Client: The target is a CUB domain-containing protein from Endopterygota, and the chain shown may be one domain of it. The binder is a 67-residue helical minibinder.

Target sequence: MHLSAAIEDNTSAEYEIGIPIAGSPCSYTITPSLSINKTGVLISPTYPGAYPKDMSCTYQFLGESNQRVRLEFRDFDLFFGGPHCPFDYVKVYDGPDNSSALVGTYCGQQRNLVLYSSESSLFVHFYTLPRTANTQNRGFKGIYEFSESFVKLDFIRKYIDIT
Starting binder sequence: QSSSSEAIEEELEDVEWMLEFIEEMMEKLRKALASGSADEEEAKGMLQDLKEMREIYLKRREELLAQ

Folding the sequences together gives this model.
Amino acid sequence: MHLSAAIEDNTSAEYEIGIPIAGSPCSYTITPSLSINKTGVLISPTYPGAYPKDMSCTYQFLGESNQRVRLEFRDFDLFFGGPHCPFDYVKVYDGPDNSSALVGTYCGQQRNLVLYSSESSLFVHFYTLPRTANTQNRGFKGIYEFSESFVKLDFIRKYIDIT
Amino acid sequence: QSSSSEAIEEELEDVEWMLEFIEEMMEKLRKALASGSADEEEAKGMLQDLKEMREIYLKRREELLAQ
Repeated sequence: MHLSAAIEDNTSAEYEIGIPIAGSPCSYTITPSLSINKTGVLISPTYPGAYPKDMSCTYQFLGESNQRVRLEFRDFDLFFGGPHCPFDYVKVYDGPDNSSALVGTYCGQQRNLVLYSSESSLFVHFYTLPRTANTQNRGFKGIYEFSESFVKLDFIRKYIDIT
Repeated sequence: QSSSSEAIEEELEDVEWMLEFIEEMMEKLRKALASGSADEEEAKGMLQDLKEMREIYLKRREELLAQ
């Protein structure tokens, strides 16, 4: 029921993710005007239950031109197929779509995963295989924020190599 | 036919699908390496991941066939 942008009960679920993108049950455009204080929660389908097979979910963060995006994964638990994530993954791109520079590809259990956009956009792609073995992985829960103050932090990341 | 027999057959189909998928991915990566269109270290790393997962699924297939 929380797998897609479909409005179940049409109360608070709509405000936890973003504006649905047609053609996908779990893809969203996320802007500062959609959330109180320009912050919100990002969750994978069915979180914290086991995530479904055959998912391709995109999360497009579009800030104002003077803003940057901070995305912190508070929980991250995907099937681990190896260090290069050949199966299920989350890919993060520094820009508005998947033609943007790839920041990283993540799977398995991740701790302290925090990402900042260098410009005003960040793009996240969550993919799961059609026939992965029965996994009990939870997926992810993240917190995002749009802010002009991140300009200083973005400079520090480029300069200090934050992990 | 029992529910355990149906579950074994369903899992065997999933394992066979995964093995075919692994072979296809490995072939694509080998071609990308040969043409120079891929980052060599990344492609070789992913090939190694796939080889290891292939062994896991091959072992699982044998277990299922022995049941």

Where on the target does the binder sit?

Consultant: On two loops. One runs from the target's Phe79 to Phe87 and includes Gly81, Gly82, His84 and Pro86. The other runs from Leu129 to Asn134, with Arg131 in the middle. Both the structures and the binding effects discussed here are computed by a model; none is measured.

Client: Which binder residues make the contacts at the start?

Consultant: Two helices share the work. On helix 1, Asp14 forms salt bridges with the target's Lys53 and Arg131, Trp17 lies against Pro130 and Arg131, and Met18, Phe21 and Ile22 gather around Phe87. On helix 2, Met46 and Asp49 meet the His84 stretch, Leu50 covers Pro86 and Phe87, and Met53 reaches Phe79, Gly81 and Phe87. This starting binder is the first incumbent, the design that each new one is compared with.

Client: The first design changes two neighbors on helix 2: methionine 46 to glycine and aspartate 49 to methionine. How does it fare?

Consultant: It is predicted to bind far more weakly, so the incumbent stays. In the incumbent, Met46 rests on the target's His84 and Pro86, while Asp49 touches Gly82, His84 and Pro86 and hydrogen-bonds to His84, including its backbone. The model finds no reliable placement for the new version, so no replacement contacts can be read. A likely reason is that Gly46 has no side chain to cover the loop and Met49 cannot replace the acid's hydrogen bonds.

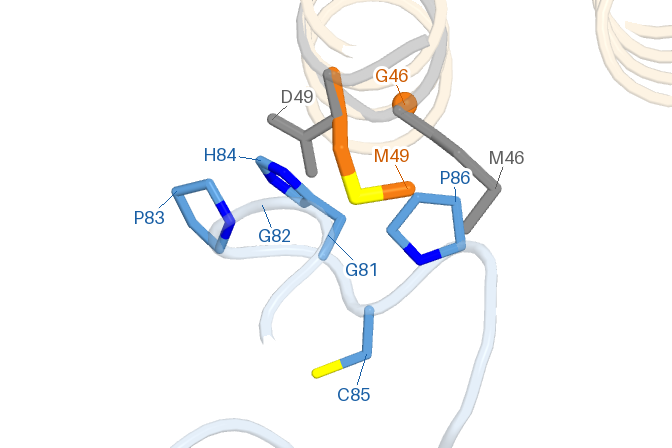
Methionine 46 to glycine and aspartate 49 to methionine, laid onto the earlier design's pose near the target's His84 and Pro86; old side chains are gray, new ones orange and target residues blue. Here and below, any dashes link polar atoms that lie close in one sampled model; the text goes by what most predictions agree on, which may be fewer bonds.

Client: Next, one mutation on each helix: phenylalanine 21 to leucine and leucine 50 to tyrosine.

Consultant: Computed binding goes down sharply, and the incumbent is kept. Phe21 lies against the target's Phe87 and Leu129, and Leu50 against Pro86 and Phe87. Neither new residue has a trustworthy modelled position. Leu21 gives up an aromatic ring beside Phe87, and Tyr50 is bulkier than leucine; either could plausibly hurt, and the pair cannot be separated.

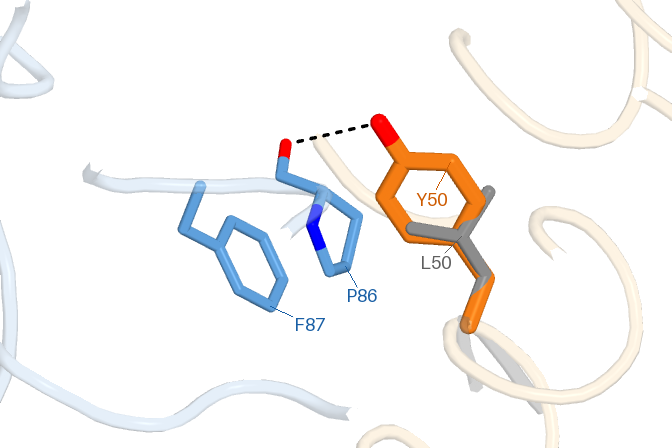
Leucine 50 to tyrosine, with the target's Pro86 and Phe87.

Client: What about isoleucine 22 to tryptophan, glutamate 42 to arginine and leucine 50 to lysine together?

Consultant: This design is computed to be strongly unfavorable, leaving the incumbent in place. Ile22 on helix 1 touches Phe87, Glu42 on helix 2 only grazes His84, and Leu50 covers Pro86 and Phe87. The model cannot place the changed surface with confidence. Lys50 probably suits this spot poorly, because it brings a positive charge to a greasy patch, but the blame cannot be assigned to it alone.

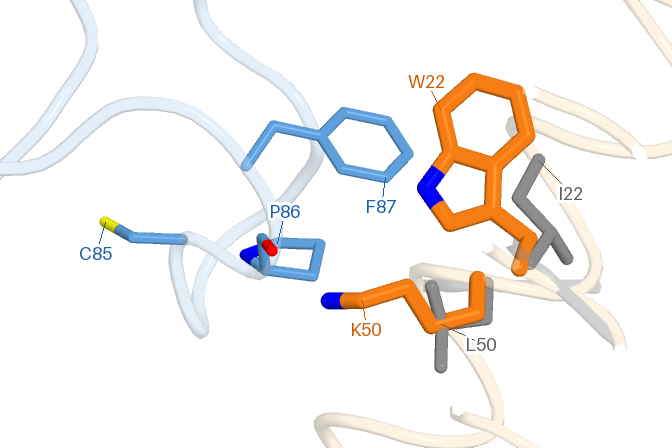
Isoleucine 22 to tryptophan and leucine 50 to lysine, laid onto the earlier design's pose beside the target's Pro86 and Phe87.

Client: Now a set of closer substitutions: methionine 25 to leucine, glutamate 42 to glutamine and aspartate 49 to glutamate.

Consultant: The set is predicted to be very harmful, and the incumbent does not change. Met25 and Glu42 have only marginal contact, with Pro86 and His84 respectively. Asp49 is the substantial one, with its hydrogen bonds to His84. Glu49 keeps the negative charge but is longer, which may fit less well against this loop. With no dependable pose, that remains an inference.

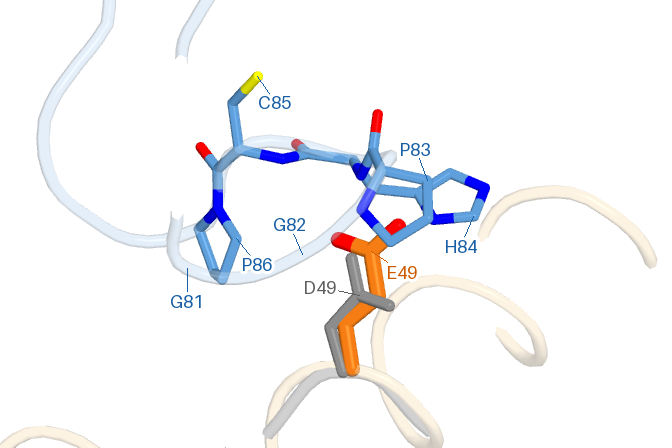
Aspartate 49 to glutamate, laid onto the earlier design's pose near the target's Gly82, His84 and Pro86.

Client: Then glycine 45 to threonine and tyrosine 57 to phenylalanine, both on helix 2.

Consultant: Again the design is predicted to bind far more weakly, and the incumbent holds. Gly45 comes close to His84 without much contact, and Tyr57 lightly meets Phe79, Phe87 and Ala133. No new contacts can be assigned with confidence. Such slight starting contacts do not explain so large a drop, and nothing here shows which mutation causes it.

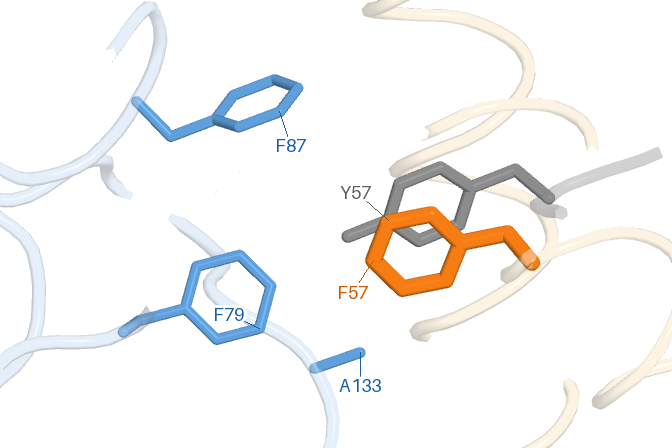
Tyrosine 57 to phenylalanine, with the target's Phe79, Phe87 and Ala133.

Client: How about leucine 50 to phenylalanine with tyrosine 57 to methionine?

Consultant: Computed binding falls a long way, so the incumbent remains. Leu50 sits firmly on Pro86 and Phe87, whereas Tyr57 has only light contact with Phe79, Phe87 and Ala133. The modelled interface is too uncertain to show where Phe50 or Met57 goes. Phe50 is as greasy as leucine but larger, so a shortage of room is a reasonable guess.

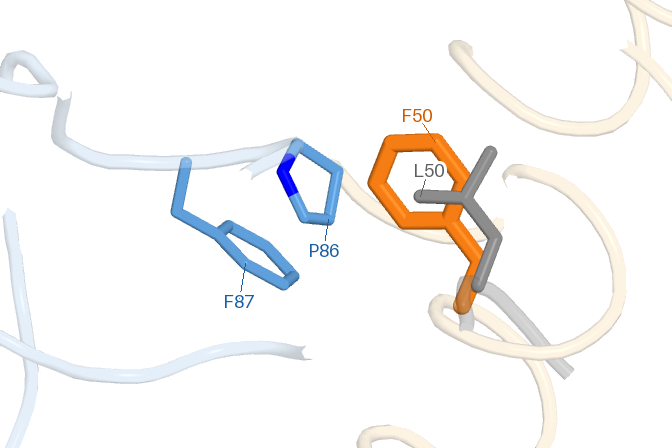
Leucine 50 to phenylalanine, with the target's Pro86 and Phe87.

Client: The next design trades an acid for a greasy residue and does the reverse elsewhere: glutamate 13 to methionine and methionine 53 to glutamate.

Consultant: It is computed to be highly unfavorable, and the incumbent stands. Glu13 on helix 1 has a glancing contact with Arg131. Met53 on helix 2 does more, lying against Phe79, Gly81 and Phe87. No settled arrangement emerges for either replacement. Glu53 would set a negative charge among phenylalanines, a likely mismatch, though Met13 changes at the same time.

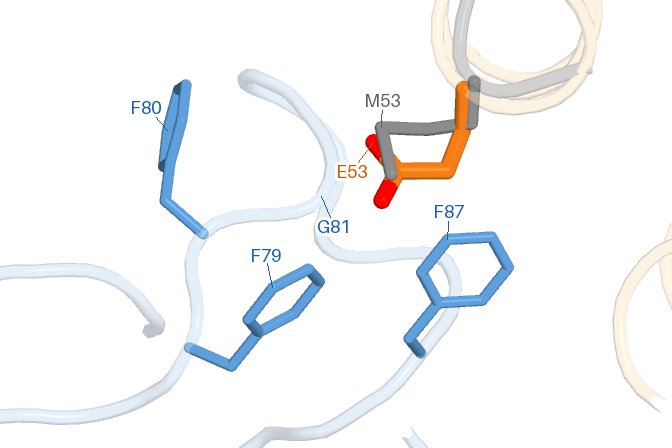
Methionine 53 to glutamate, laid onto the earlier design's pose among the target's Phe79, Gly81 and Phe87.

Client: And methionine 46 to isoleucine with leucine 50 to phenylalanine?

Consultant: This pair is predicted to be severely harmful, and the incumbent is unchanged. Met46 covers His84 and Pro86; Leu50 covers Pro86 and Phe87. Once both change, the model gives no firm picture of the contacts. Both new residues are still greasy, so lost greasiness is not the answer. Altered side-chain shape and size may be.

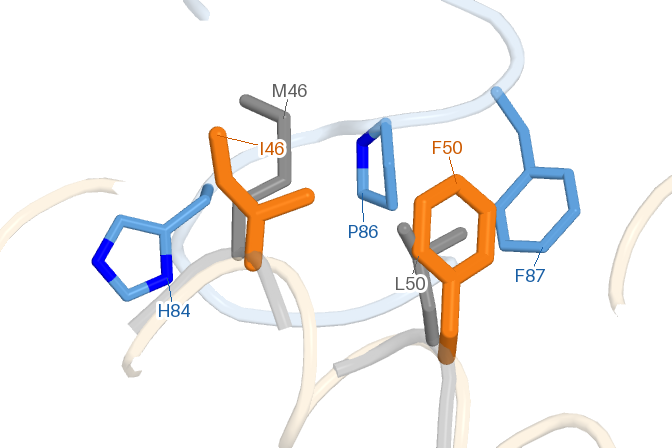
Methionine 46 to isoleucine and leucine 50 to phenylalanine, with the target's His84, Pro86 and Phe87.

Client: Next come methionine 25 to isoleucine, glutamate 42 to aspartate and aspartate 49 to tryptophan.

Consultant: Predicted binding is far weaker, and the incumbent carries on. Met25 and Glu42 sit at the margins, near Pro86 and His84. Asp49 again gives up its place against Gly82, His84 and Pro86. The variant's contacts cannot be read reliably. Trp49 is much larger and carries no negative charge, so it probably cannot stand in for the small acid.

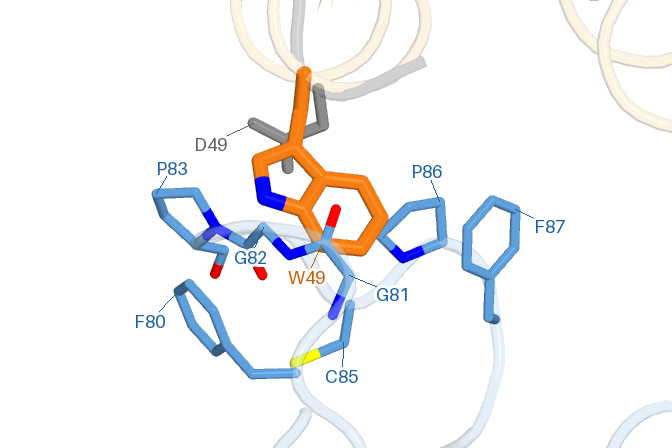
Aspartate 49 to tryptophan, laid onto the earlier design's pose near the target's Gly82, Pro83 and Pro86.

Client: Suppose glutamate 42 is left alone, and only methionine 25 to leucine and aspartate 49 to glutamate are made.

Consultant: Computed binding still goes down sharply, and the incumbent is retained. So the earlier failure of these two mutations does not depend on the Glu42 change. Met25 has slight contact with Pro86, while Asp49 holds His84 by hydrogen bonds. No confident replacement contacts appear. The extra length of Glu49 remains a plausible reason, but Leu25 is not cleared.

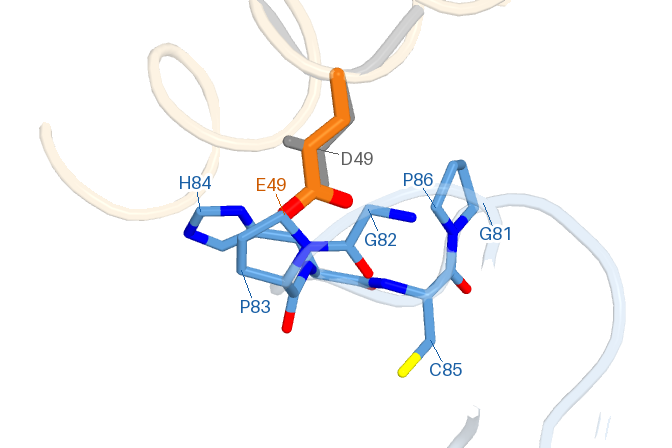
Aspartate 49 to glutamate, laid onto the earlier design's pose near the target's Gly82, His84 and Pro86.

Client: What of glutamate 13 to lysine, tryptophan 17 to tyrosine and glycine 45 to leucine?

Consultant: The combination is computed to be very unfavorable, so the incumbent is kept. Glu13 lies at the edge of Arg131, Trp17 spreads over Pro130 and Arg131, and Gly45 is near His84. Their replacements have no dependable placement. Lys13 would bring a positive charge toward the target's own positive Arg131, which may contribute; the three effects are not separated.

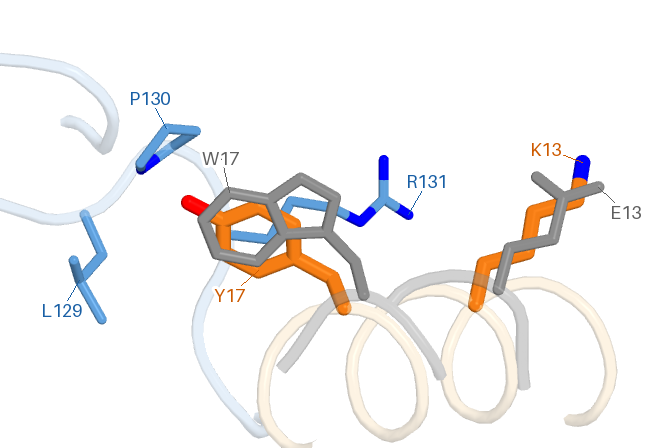
Glutamate 13 to lysine and tryptophan 17 to tyrosine, with the target's Leu129, Pro130 and Arg131.

Client: Now serine 2 to proline, in the loop before helix 1, and methionine 18 to leucine, on that helix.

Consultant: This design is predicted to bind more tightly, and it becomes the incumbent. Residue 2 has no steady target contact before or after. Met18 touches Phe87, Leu129 and Thr132; Leu18 touches Thr132 and Ala133 instead. Elsewhere, Tyr57 now lies against Phe87, while Leu50 loses its contact there. These gains and losses do not clearly explain the improvement, and the two mutations are not tested apart.

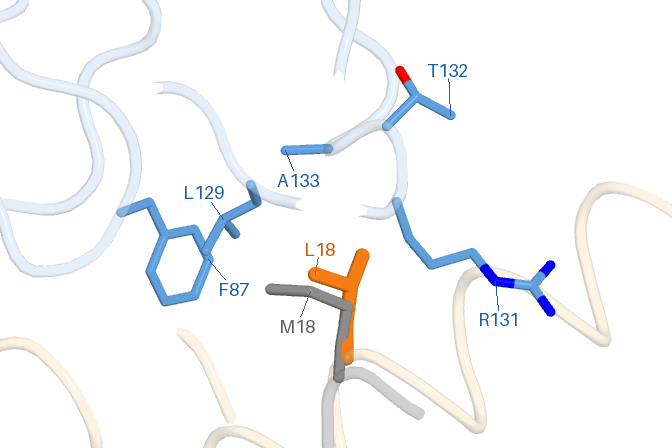
Methionine 18 to leucine, with the target's Phe87, Leu129, Thr132 and Ala133.

Client: On that new incumbent, aspartate 14 to serine and tryptophan 17 to arginine are made, both on helix 1.

Consultant: They are predicted to be very harmful together, and the incumbent stays. Asp14 has a salt bridge with Arg131, and Trp17 lies over Pro130 and Arg131. The model offers no secure position for Ser14 or Arg17. Arg17 would place one positive charge near another, a likely source of repulsion, although losing Asp14 may also matter.

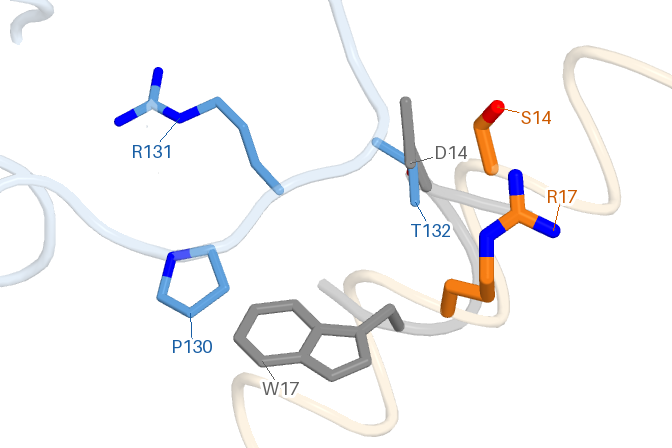
Aspartate 14 to serine and tryptophan 17 to arginine, with the target's Pro130, Arg131 and Thr132.

Client: Then glutamate 42 to alanine and methionine 53 to proline on helix 2.

Consultant: Computed binding drops heavily, and the incumbent is not replaced. Glu42 makes only faint contact with His84; Met53 rests on Phe79, Gly81 and Phe87. What the new residues touch cannot be determined. Proline generally disrupts a helix, so Pro53 may disturb the helix as well as remove a greasy contact.

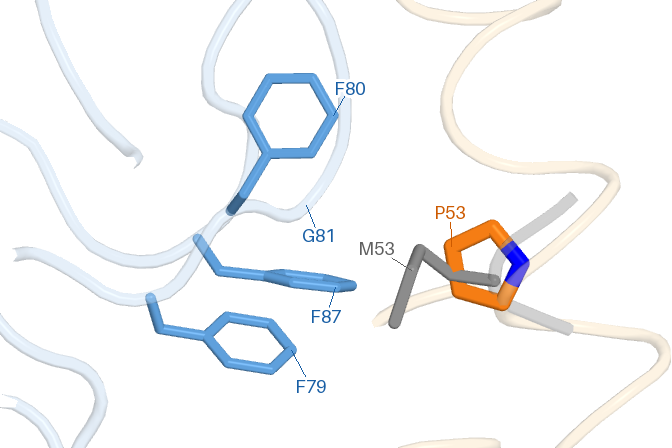
Methionine 53 to proline, with the target's Phe79, Gly81 and Phe87.

Client: How does glycine 45 to leucine with aspartate 49 to glutamate turn out?

Consultant: It is predicted to bind far more weakly, so the incumbent continues. Gly45 is close to His84 but contributes little, and Asp49 makes the hydrogen bonds there. No reliable new interface is modelled. Glu49 now fails in different company, which fits the idea that its added length is unwelcome, yet Leu45 also adds bulk nearby.

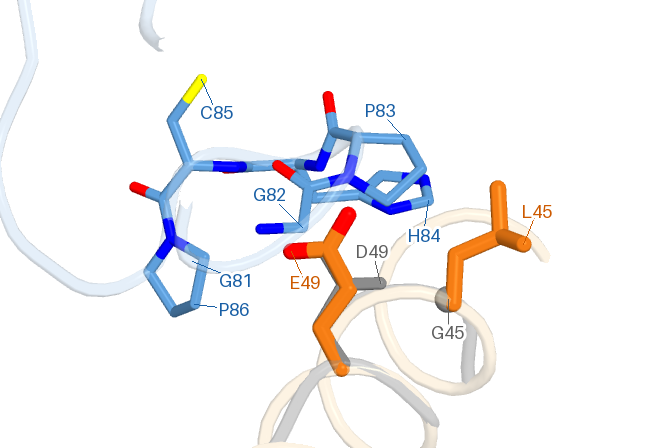
Aspartate 49 to glutamate, laid onto the earlier design's pose near the target's Gly82, His84 and Pro86.

Client: And isoleucine 22 to leucine with aspartate 49 to threonine?

Consultant: This is computed to be strongly unfavorable, and the incumbent remains. Ile22 touches Phe87, while Asp49 serves the His84 stretch. The contacts of Leu22 and Thr49 stay unresolved. Threonine is small and polar but uncharged, so losing the negative charge beside His84 is a possible reason.

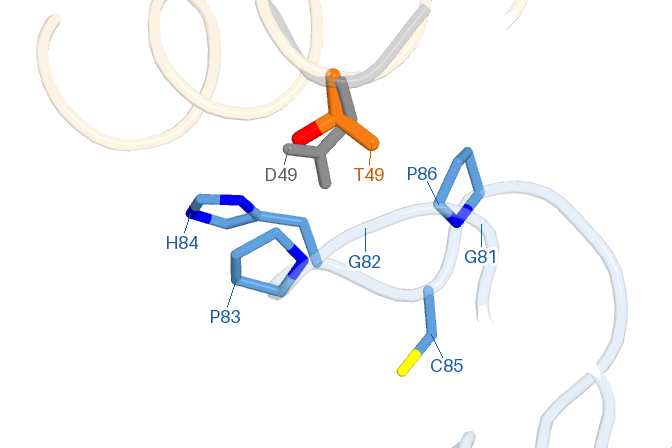
Aspartate 49 to threonine, laid onto the earlier design's pose near the target's Gly82, His84 and Pro86.

Client: Next, tryptophan 17 to valine and aspartate 49 to tyrosine.

Consultant: Computed binding goes down by a large margin, and the incumbent holds its place. Trp17 covers Pro130 and Arg131, and Asp49 hydrogen-bonds to His84. The model commits to no pose for the changed pair. Val17 offers much less surface than tryptophan, while Tyr49 lacks the acid's charge; both losses may count.

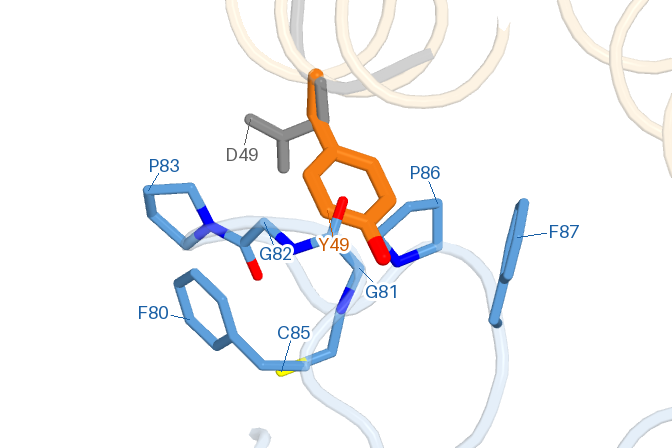
Aspartate 49 to tyrosine, laid onto the earlier design's pose near the target's Gly82, Pro83 and Pro86.

Client: Now aspartate 14 to asparagine, glutamate 24 to arginine and tyrosine 57 to phenylalanine.

Consultant: The trio is predicted to be helpful, and this design becomes the incumbent. Asp14's salt bridge with Arg131 gives way to Asn14's hydrogen bonds to Arg131 and to the backbone of Thr132. Residue 24 has no steady target contact either way. Tyr57 touches Phe87, and Phe57 touches both Phe87 and Ala133. Leu18 and Leu50 also regain contact with Phe87. The new polar and greasy contacts plausibly help, but no single mutation can be credited.

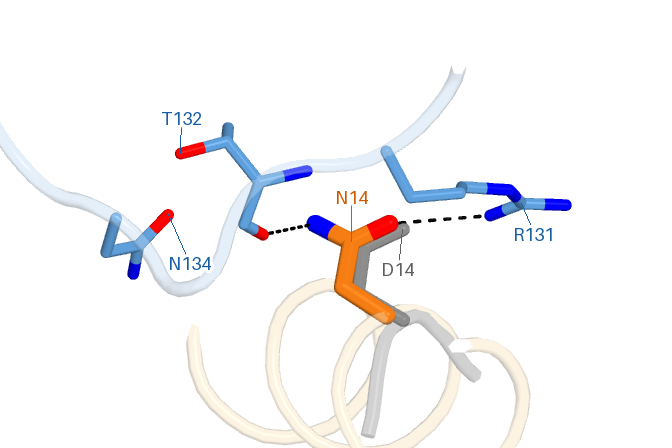
Aspartate 14 to asparagine, with the target's Arg131, Thr132 and Asn134.

Client: Which design ends up best, and how does it compare with the start?

Consultant: This last one is the overall best, and it is predicted to bind far more tightly than the starting binder. It carries proline 2, asparagine 14, leucine 18, arginine 24 and phenylalanine 57. Its modelled interface is confident, and includes a hydrogen bond from the binder's Glu11 to the target's Asn134.

Final binder sequence: QPSSSEAIEEELENVEWLLEFIERMMEKLRKALASGSADEEEAKGMLQDLKEMREIFLKRREELLAQ

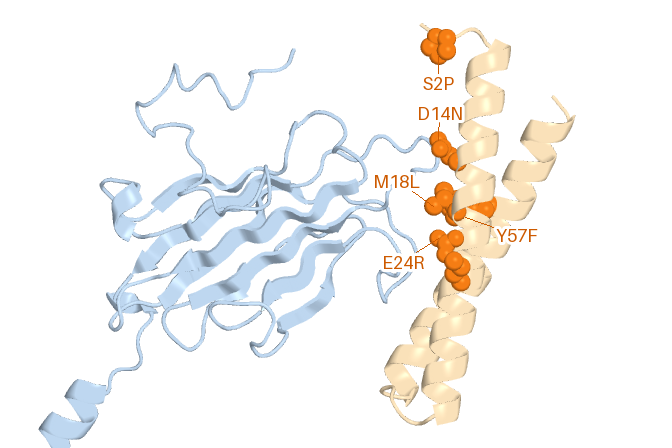
The whole final complex, with the target in pale blue, the binder in pale orange and the side chains that differ from the start as orange spheres.

Client: What, then, does this target want from a binder?

Consultant: The predictions favor a greasy surface around the target's Phe87, framed by polar contacts at both ends. Phe21, Ile22, Leu50 and Met53 supply much of that surface. At position 50, lysine, tyrosine and phenylalanine all appear in failed designs, so a medium-sized greasy residue looks safest. Position 53 favors methionine over a charge or a proline. Leu18 and Phe57 belong to the best design, but Phe57 also appears in a failed one, so its value may depend on its partners.

Near His84, the predictions favor keeping Asp49, with Met46 beside it. Every design that replaces Asp49 fails, whether with glutamate, threonine, methionine, tryptophan or tyrosine. Each also carries another mutation, so the evidence is consistent but not isolated.

Near Arg131, they favor a broad tryptophan at 17 and a residue at 14 that can bond to the arginine. Aspartate and asparagine both appear in working designs; serine appears only in a failed one, alongside Arg17. Adding positive charge there looks unwise.

Client: And the positions at the edge?

Consultant: Changes at 13, 25, 42 and 45 appear only in failed designs, always with other mutations, so they are suspect rather than proven harmful. The cautious course is to keep the Phe87 cluster and Asp49 intact, and to test Pro2, Asn14, Leu18, Arg24 and Phe57 one at a time.